A nanobody against small ribosomal subunit protein uS9

An arginine on a strand of the target, small ribosomal subunit protein uS9, stands at one edge of the site, beside a largely nonpolar surface of helices and loops. Everything said here about binding comes from computed structures and predicted outcomes, with nothing measured.

Target sequence: MSVQYFEGVGRRKESTARVRVMSGSGSIVVNEKPIEDFFTRLGDKEMIESVLNVLGDESRKFDVTVKVMGGGVTGQTGAVVLGLARALVKYDNTLTPLLRKGGFLTRDPRVKERKKPGLKRARKAPTYTKR

Starting nanobody: QVQLQESGGGLVQAGGSLRLSCAASGNIDNILRMGWYRQAPGKEREFVASITLGGFTLYADSVKGRFTISRDNAKNTVYLQMNSLKPEDTAVYYCAVIKRVRPGSYDFDYYWGQGTQVTVSS

Backbone model:
């Protein structure tokens, strides 16, 4: 049986990030590299790590894996933040108020979506992604 | 765009305290996080501390328990209280602000101050 994980997808116009959170030892791996080797711009690594702070010290008991593609590094950072926040909500929905308080989830349904009509047919798949 | 004004640096004896301030003005819409980085002579700039609008803090391991970050939302100002200072805390401290490009956006812009010198003598 493969490792149980909770998956969130974050999309920015140019970038898509699939983020998986699972039991582990505190590692964060992005496109098969440690996060510090992938996100080298000042501030990017810390922005992503701050999402995990909603777990407090328990964040050290989880591994995070990310597959990110498209766009530039700044857009990719935003996609990862959103994807990680969504994965944490799937792990524990009671984290939602904390994630919103930290600015990692927004309430505004107008989050950078293109026109909706043609893109929503997949929402009846195995799990609804939240907005 | 956003303007950052740092203050509070200076010379202090080991074991002493300093409080840094960074006030953001100008285009302050959509600020997500404010914080501090530092650069010691001959070293790369490193993260020190940050705080979000929601009050979430993050600290580098080397400063936990000695430094406290806080903010005054009414003044758009972040403070770094630095206690039990050590000579290895000597560095230029840079204020950092992260803004969303627009409300609800996951595109982030990063802004940096000019830096303020902190010198801790032994």
């Amino acid at each position: 049986m493969s490792v149980q994980y909770f998956e969130g997808v974050g999309r920015r116009k140019e970038s898509t990030a699939r983020v998986r959170v699972m039991s582990g030892s505190g590692s964060i791996v992005v496109n098969e590299k440690p996060i510090e080797d992938f996100f080298t711009r000042l501030g990017d690594k810390e922005m992503i790590e701050s999402v995990l702070n909603v777990l407090g010290d328990e964040s050290r008991k989880f591994d995070v894996t990310v597959k990110v593609m498209g766009g530039g590094v700044t857009g990719q950072t935003g996609a990862v933040v959103l994807g990680l926040a969504r994965a944490l909500v799937k792990y524990d929905n009671t984290l939602t108020p904390l994630l919103r308080k930290g600015g990692f989830l927004t309430r505004d349904p107008r989050v950078k979506e293109r026109k909706k009509p043609g893109l929503k047919r997949a929402r009846k798949a195995p799990t609804y992604t939240k907005r | 765009q956003v303007q950052l004004q740092e203050s509070g640096g200076g010379l202090v004896q080991a074991g002493g305290s300093l409080r840094l301030s960074c006030a953001a003005s100008g285009n302050i819409d959509n600020i997500l996080r404010m914080g501090w980085y530092r650069q010691a002579p001959g070293k790369e700039r490193e993260f020190v501390a940050s705080i979000t609008l929601g009050g979430f803090t993050l600290y580098a391991d080397s400063v936990k328990g000695r430094f406290t970050i806080s903010r005054d939302n009414a003044k758009n100002t972040v403070y770094l209280q630095m206690n039990s200072l050590k000579p290895e805390d000597t560095a230029v401290y840079y204020c950092a602000v992260i803004k969303r490009v627009r409300p609800g956006s996951y595109d982030f812009d990063y802004y940096w101050g000019q830096g303020t010198q902190v010198t801790v003598s032994s």

Numbering is sequential along each chain, with no antibody scheme. At the start, the binder's CDR3 reaches that arginine, R12, and lies across target M47, G78, V81 and L82. CDR2 meets target V54 and L98, and the framework rests on target L42 and E46. Each candidate is compared with the parent sequence, the best design so far.

The first candidate combines R33W, G54R and R100K. Binder R33 lies against target M47 and hydrogen-bonds to target S50, G54 has no stable partner, and R100 bonds to the target's G103 backbone. Computed binding goes up, and all three mutations are kept. W33 covers target E46 and M47, R54 reaches L98 and K101, and K100 retains the backbone bond. The indole may cover the methionine better, but the contributions cannot be separated.

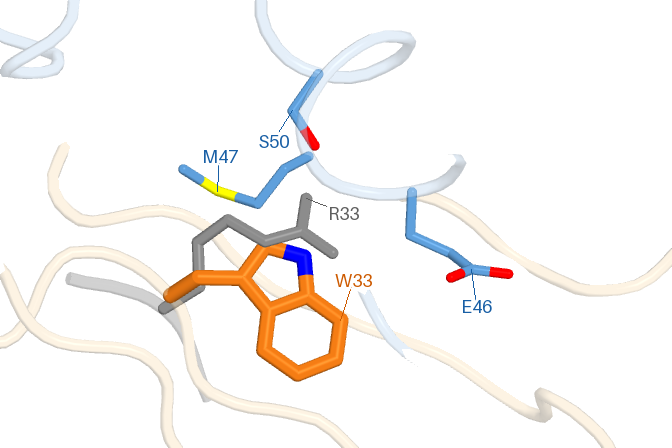
R33W beside target E46, M47 and S50, with the old side chain gray, the new one orange and target residues blue. Dashes in these pictures mark polar contacts in a single prediction; only those that persist from model to model count as bonds in the text.

Next come L58H, I98N and D107W. Binder L58 grazes the target helix from E46 to N53, I98 contacts target G43 and M47, and D107 forms a salt bridge with R12. The predicted effect is strongly negative. No reliable complex emerges, so the cause is unresolved, though a nonpolar contact and a charge pair are both at stake.

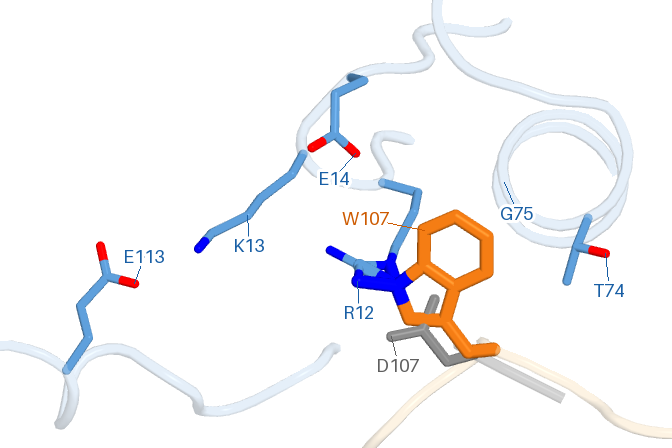
D107W near target R12, K13 and E14.

Y106D replaces a CDR3 ring that sits among target R12, G78, V81, L82 and F104 and bonds to the F104 and T106 backbone. This candidate ranks far lower. Its placement is uncertain; a short, charged side chain probably cannot fill this mostly nonpolar pocket.

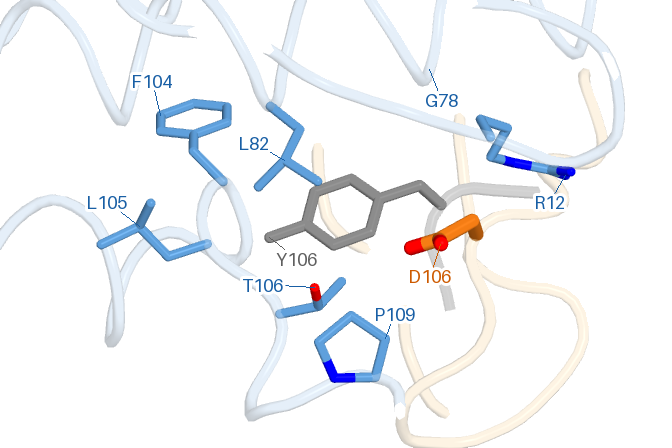
Y106D with target R12, G78, L82 and F104.

I98K alters the CDR3 isoleucine resting on target G43 and M47. It is computed to be highly unfavorable. The model finds no dependable binding mode, perhaps because lysine brings a charge into a snug, greasy contact.

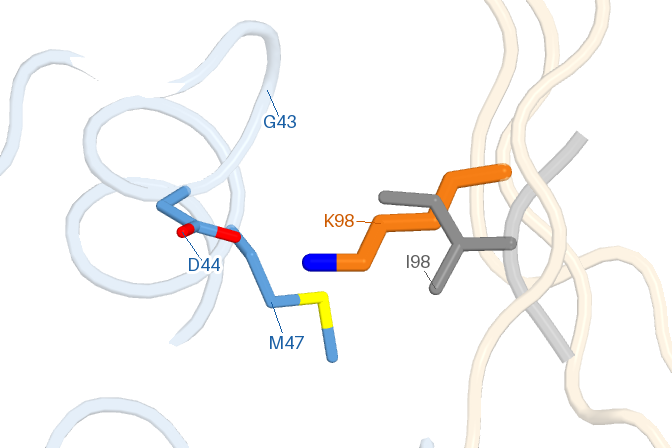
I98K beside target G43, D44 and M47.

D107R reverses the charge of the binder residue paired with target R12. Computed binding is essentially unchanged, and the parent sequence stays. R107 forms a salt bridge with target E14 instead, so this edge apparently offers a partner for either charge.

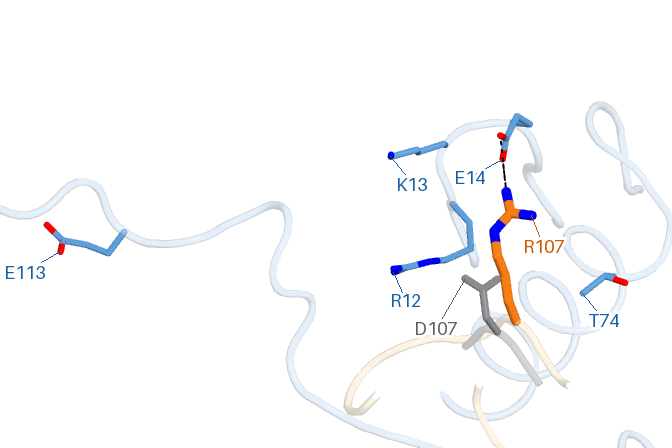
D107R near target R12, K13 and E14.

Y110G removes a CDR3 side chain that leans on target G43 and hydrogen-bonds to D44. Computed binding drops sharply. The complex is no longer well defined. Glycine supplies neither ring nor hydroxyl and may also loosen the loop.

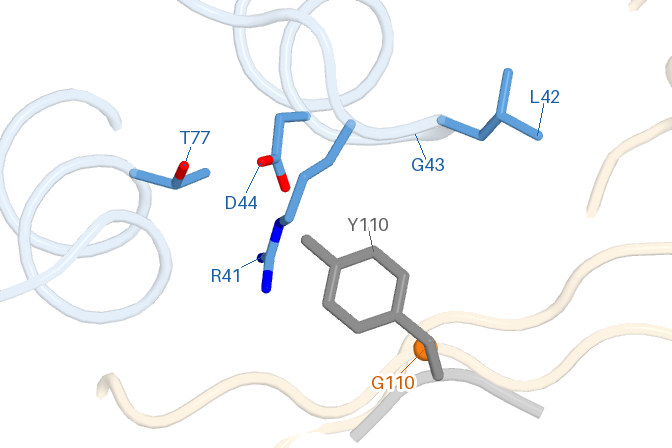
Y110G with target R41, G43 and D44.

L58F enlarges the CDR2 leucine that skims target E46, E49, S50 and N53. The candidate ranks lower. F58 settles on target E49, while binder R102 comes close to the like-charged target R12. A rigid ring may suit this polar helix face poorly.

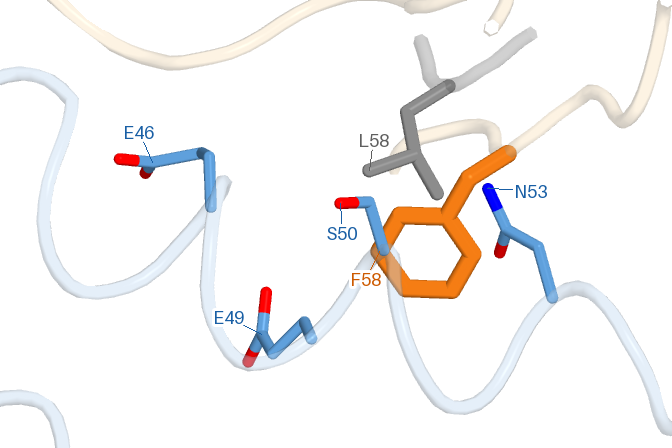
L58F beside target E46, E49, S50 and N53.

I98V, F108H and Y110R arrive together in CDR3. I98 touches target G43 and M47, F108 touches M47 and V81, and Y110 engages G43 and D44. The predicted effect is severely negative. With no trustworthy structure, no single mutation can be blamed, although together they plausibly strip away much of the loop's nonpolar packing.

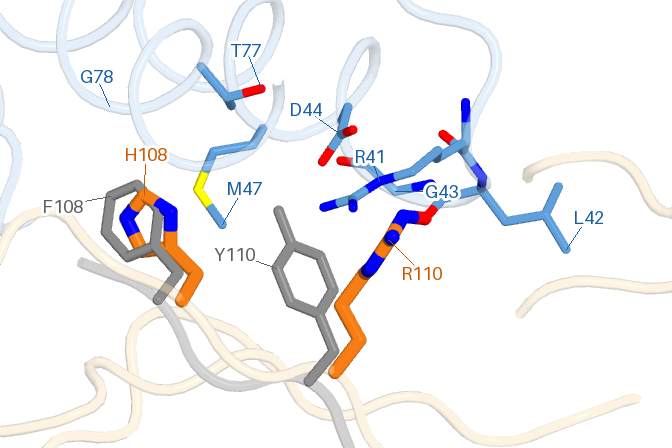
Y110R and F108H with target G43, D44, M47 and G78.

Another CDR3 candidate carries R102S, P103A and Y106F. Binder R102 and P103 have no lasting contacts, while Y106 occupies the pocket at target V81 and L82 and bonds to the adjoining backbone. The set is computed to be favorable and enters the parent sequence. F106 gives up those bonds but stays in the pocket, adds target L105 and bonds through its own backbone to R12. S102 and A103 remain free. The gain could reflect nonpolar fit, less positive charge or altered loop shape.

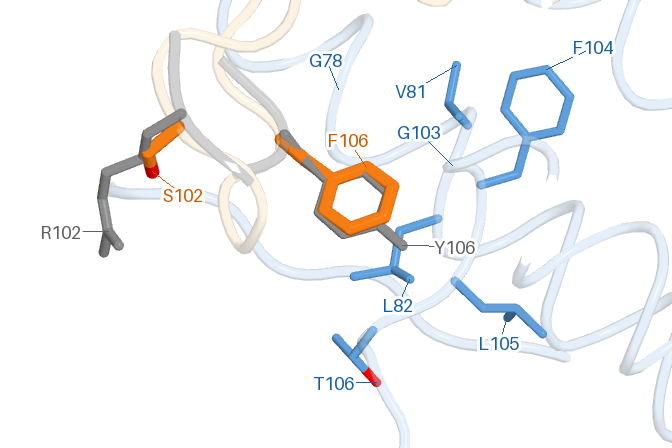
Y106F and R102S with target V81, L82, F104 and L105.

R54G restores the original CDR2 glycine, removing an arginine that now lies on target K101 and G102. Computed binding goes up, and the reversion is kept. G54 only brushes target G102, and binder L53 now packs there. Removing a positive charge beside the target lysine probably helps, and the earlier gain seems to have come despite G54R.

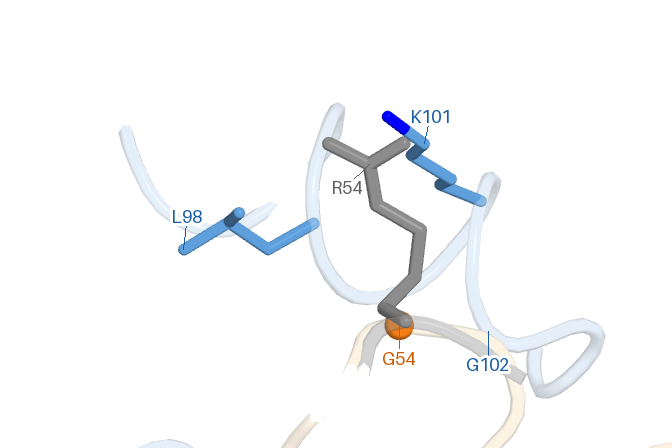
R54G near target L98, K101 and G102.

F106R replaces the binder ring nestled among target R12, G78, V81, L82, F104 and L105. It ranks far below the parent sequence. R106 still packs on target R12 and L82 but approaches the positive R86, and binder L32, L53 and K100 lose packing on the target loop from G102 to F104. As with aspartate, a charged side chain seems a poor substitute for the ring.

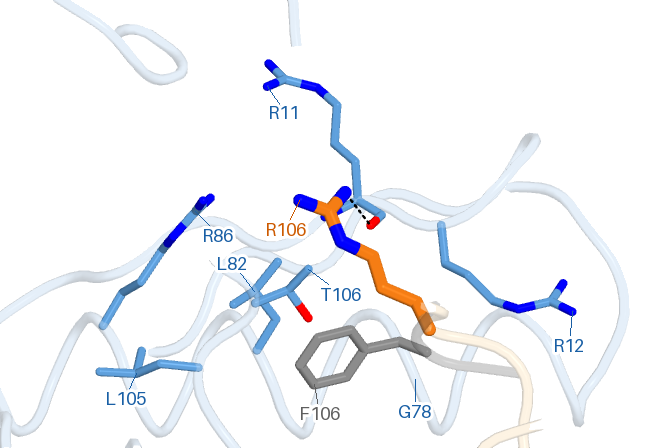
F106R with target R12, L82 and R86.

G54N adds a side chain where the binder hardly reaches target G102. The predicted effect is neutral, so glycine stays. N54 bonds to the target's L98 backbone and contacts K101 and G102. An uncharged residue evidently fits, but the new bond may only repay the cost of shedding water.

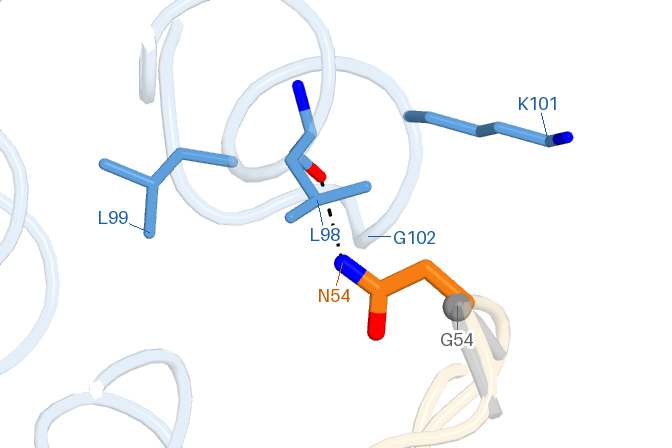
G54N beside target L98, K101 and G102.

T57P, K100L and D107S are tried together. Binder T57 bonds through its backbone to target N53, K100 bonds to the G103 backbone, and D107 pairs with R12 and K13. Computed binding falls steeply. P57 keeps its bond, but L100 and S107 make no persistent contacts, and binder L32, F106 and F108 each lose some packing. Releasing both polar anchors may unsettle CDR3, though proline could also contribute.

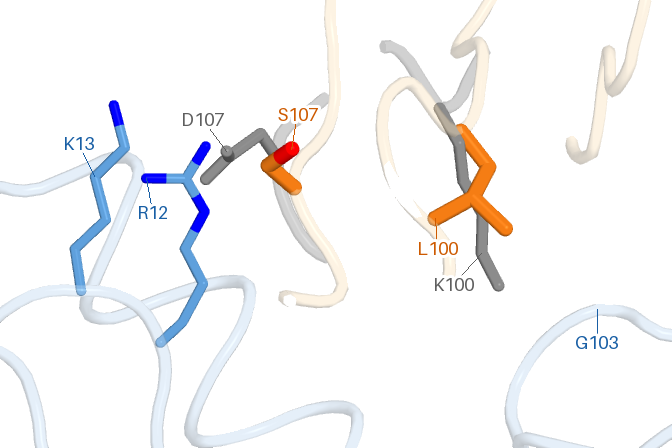
D107S and K100L with target R12, K13 and G103.

L58F returns on the updated parent sequence, where the leucine still only grazes the target helix around E49 and N53. It is computed to be unfavorable. F58 now lies on target N53, while the hydrogen bonds from binder T57 to N53 and from Y110 to R41 disappear. The ring may nudge the binder out of position.

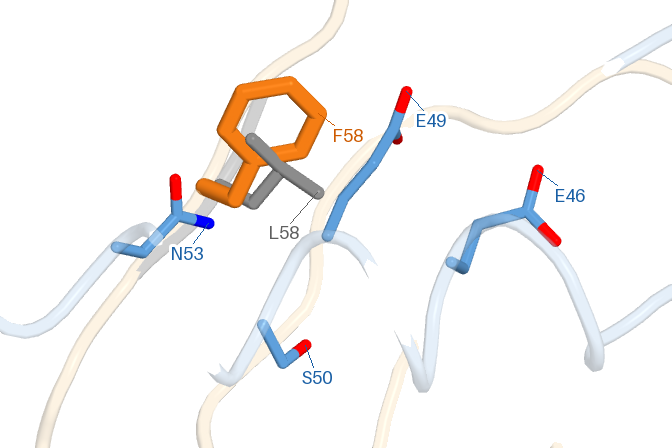
L58F beside target E46, E49, S50 and N53.

The next candidate joins S50N, F56Y and I98V. Binder S50 lightly touches the target's own S50, F56 rests on target V54 and L98, and I98 on G43 and M47. It ranks lower. N50 bonds to target S50 and Y56 adds target N53, but V98 loses G43, and binder W33 loses its contacts with target E46 and S50. The new contacts may simply displace better ones, and no mutation is isolated as the cause.

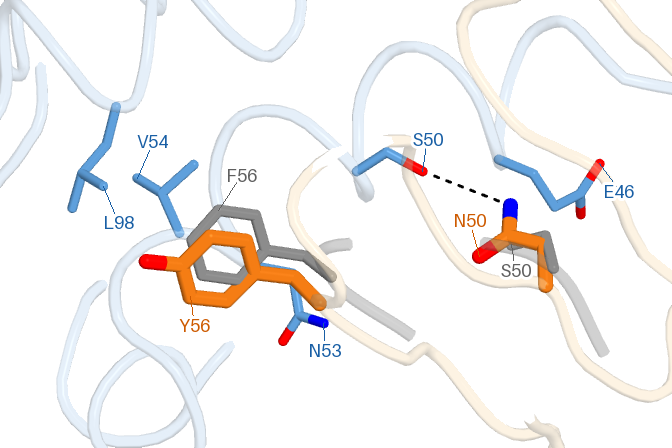
F56Y and S50N with target S50, N53, V54 and L98.

L53N changes the CDR2 leucine lying against target G102. Computed binding holds level, and the leucine is retained. The asparagine bonds to the target's K101 backbone, apparently an even trade for the lost packing.

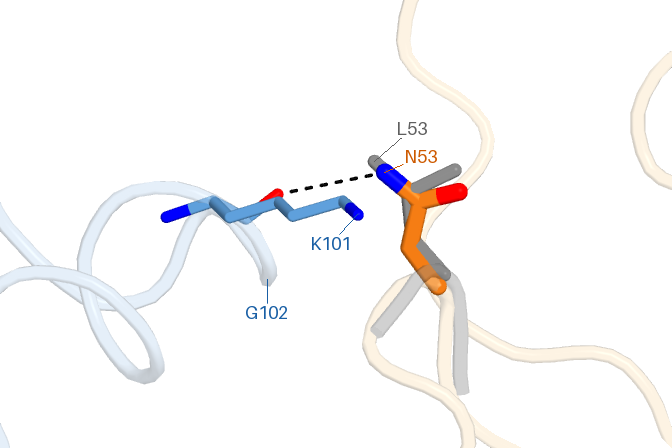
L53N near target K101 and G102.

L32P, D107E and F108I make up another candidate. Binder L32 contacts target M47 and F104, D107 pairs with R12 and K13, and F108 spans M47, T77, G78 and V81. The combination is computed to be very unfavorable. P32 keeps only target M47, E107 only K13, and I108 shifts to T74. Lost nonpolar coverage is a likely cause, but it is confounded with the lost R12 pairing.

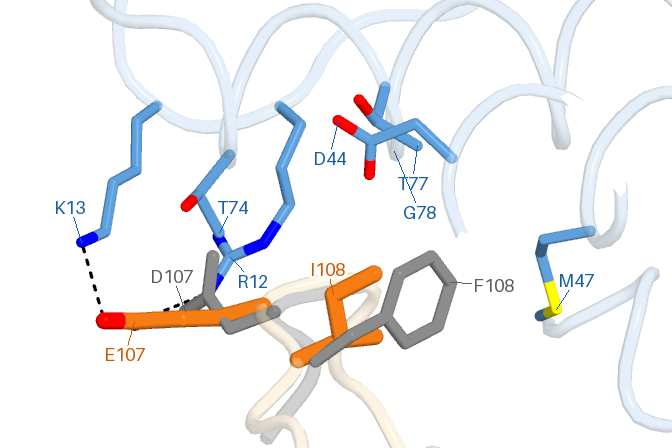
F108I and D107E with target R12, K13, M47 and T74.

F56W enlarges the CDR2 ring on target V54 and L98. The predicted effect is positive, and the mutation is kept. W56 retains both contacts, extends to target N53, L99, G102 and F104, and hydrogen-bonds to the target's S50 backbone. The indole probably fills a hollow that phenylalanine left partly empty, with its NH supplying the bond.

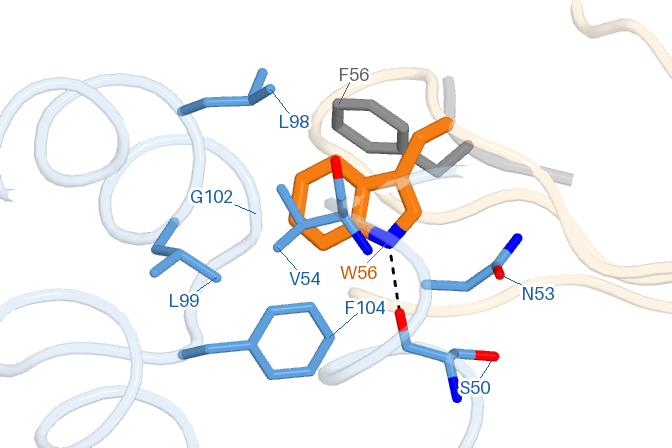
F56W with target S50, V54, L98, L99 and F104.

This candidate is the best overall. It carries R33W, F56W, R100K, R102S, P103A and Y106F, ranks far higher than the starting nanobody and has a confidently predicted interface.

Final nanobody: QVQLQESGGGLVQAGGSLRLSCAASGNIDNILWMGWYRQAPGKEREFVASITLGGWTLYADSVKGRFTISRDNAKNTVYLQMNSLKPEDTAVYYCAVIKKVSAGSFDFDYYWGQGTQVTVSS

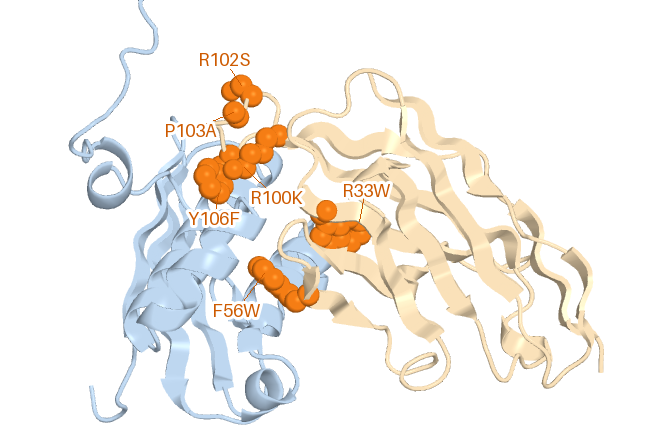
The final complex, with the target pale blue, the binder pale orange and side chains that differ from the start as orange spheres.

For this target, the predictions favor aromatic side chains at binder positions 56 and 106: tryptophan in the hollow by target V54, L98 and F104, and an uncharged ring against V81 and L82. They favor nonpolar cover for target M47, supplied by I98 together with L32, W33 and F108, although these last three are tested only in combinations. Binder Y110 appears important for its ring and its bond to target D44.

At the rim, the favored designs keep a hydrogen-bond donor at binder position 100 for the target's G103 backbone and a charged residue at 107, where aspartate and arginine fare alike. Positions 53 and 54 tolerate asparagine without gain. The predictions argue against charge at binder positions 98 and 106, arginine at 54, phenylalanine at 58 and glycine at 110.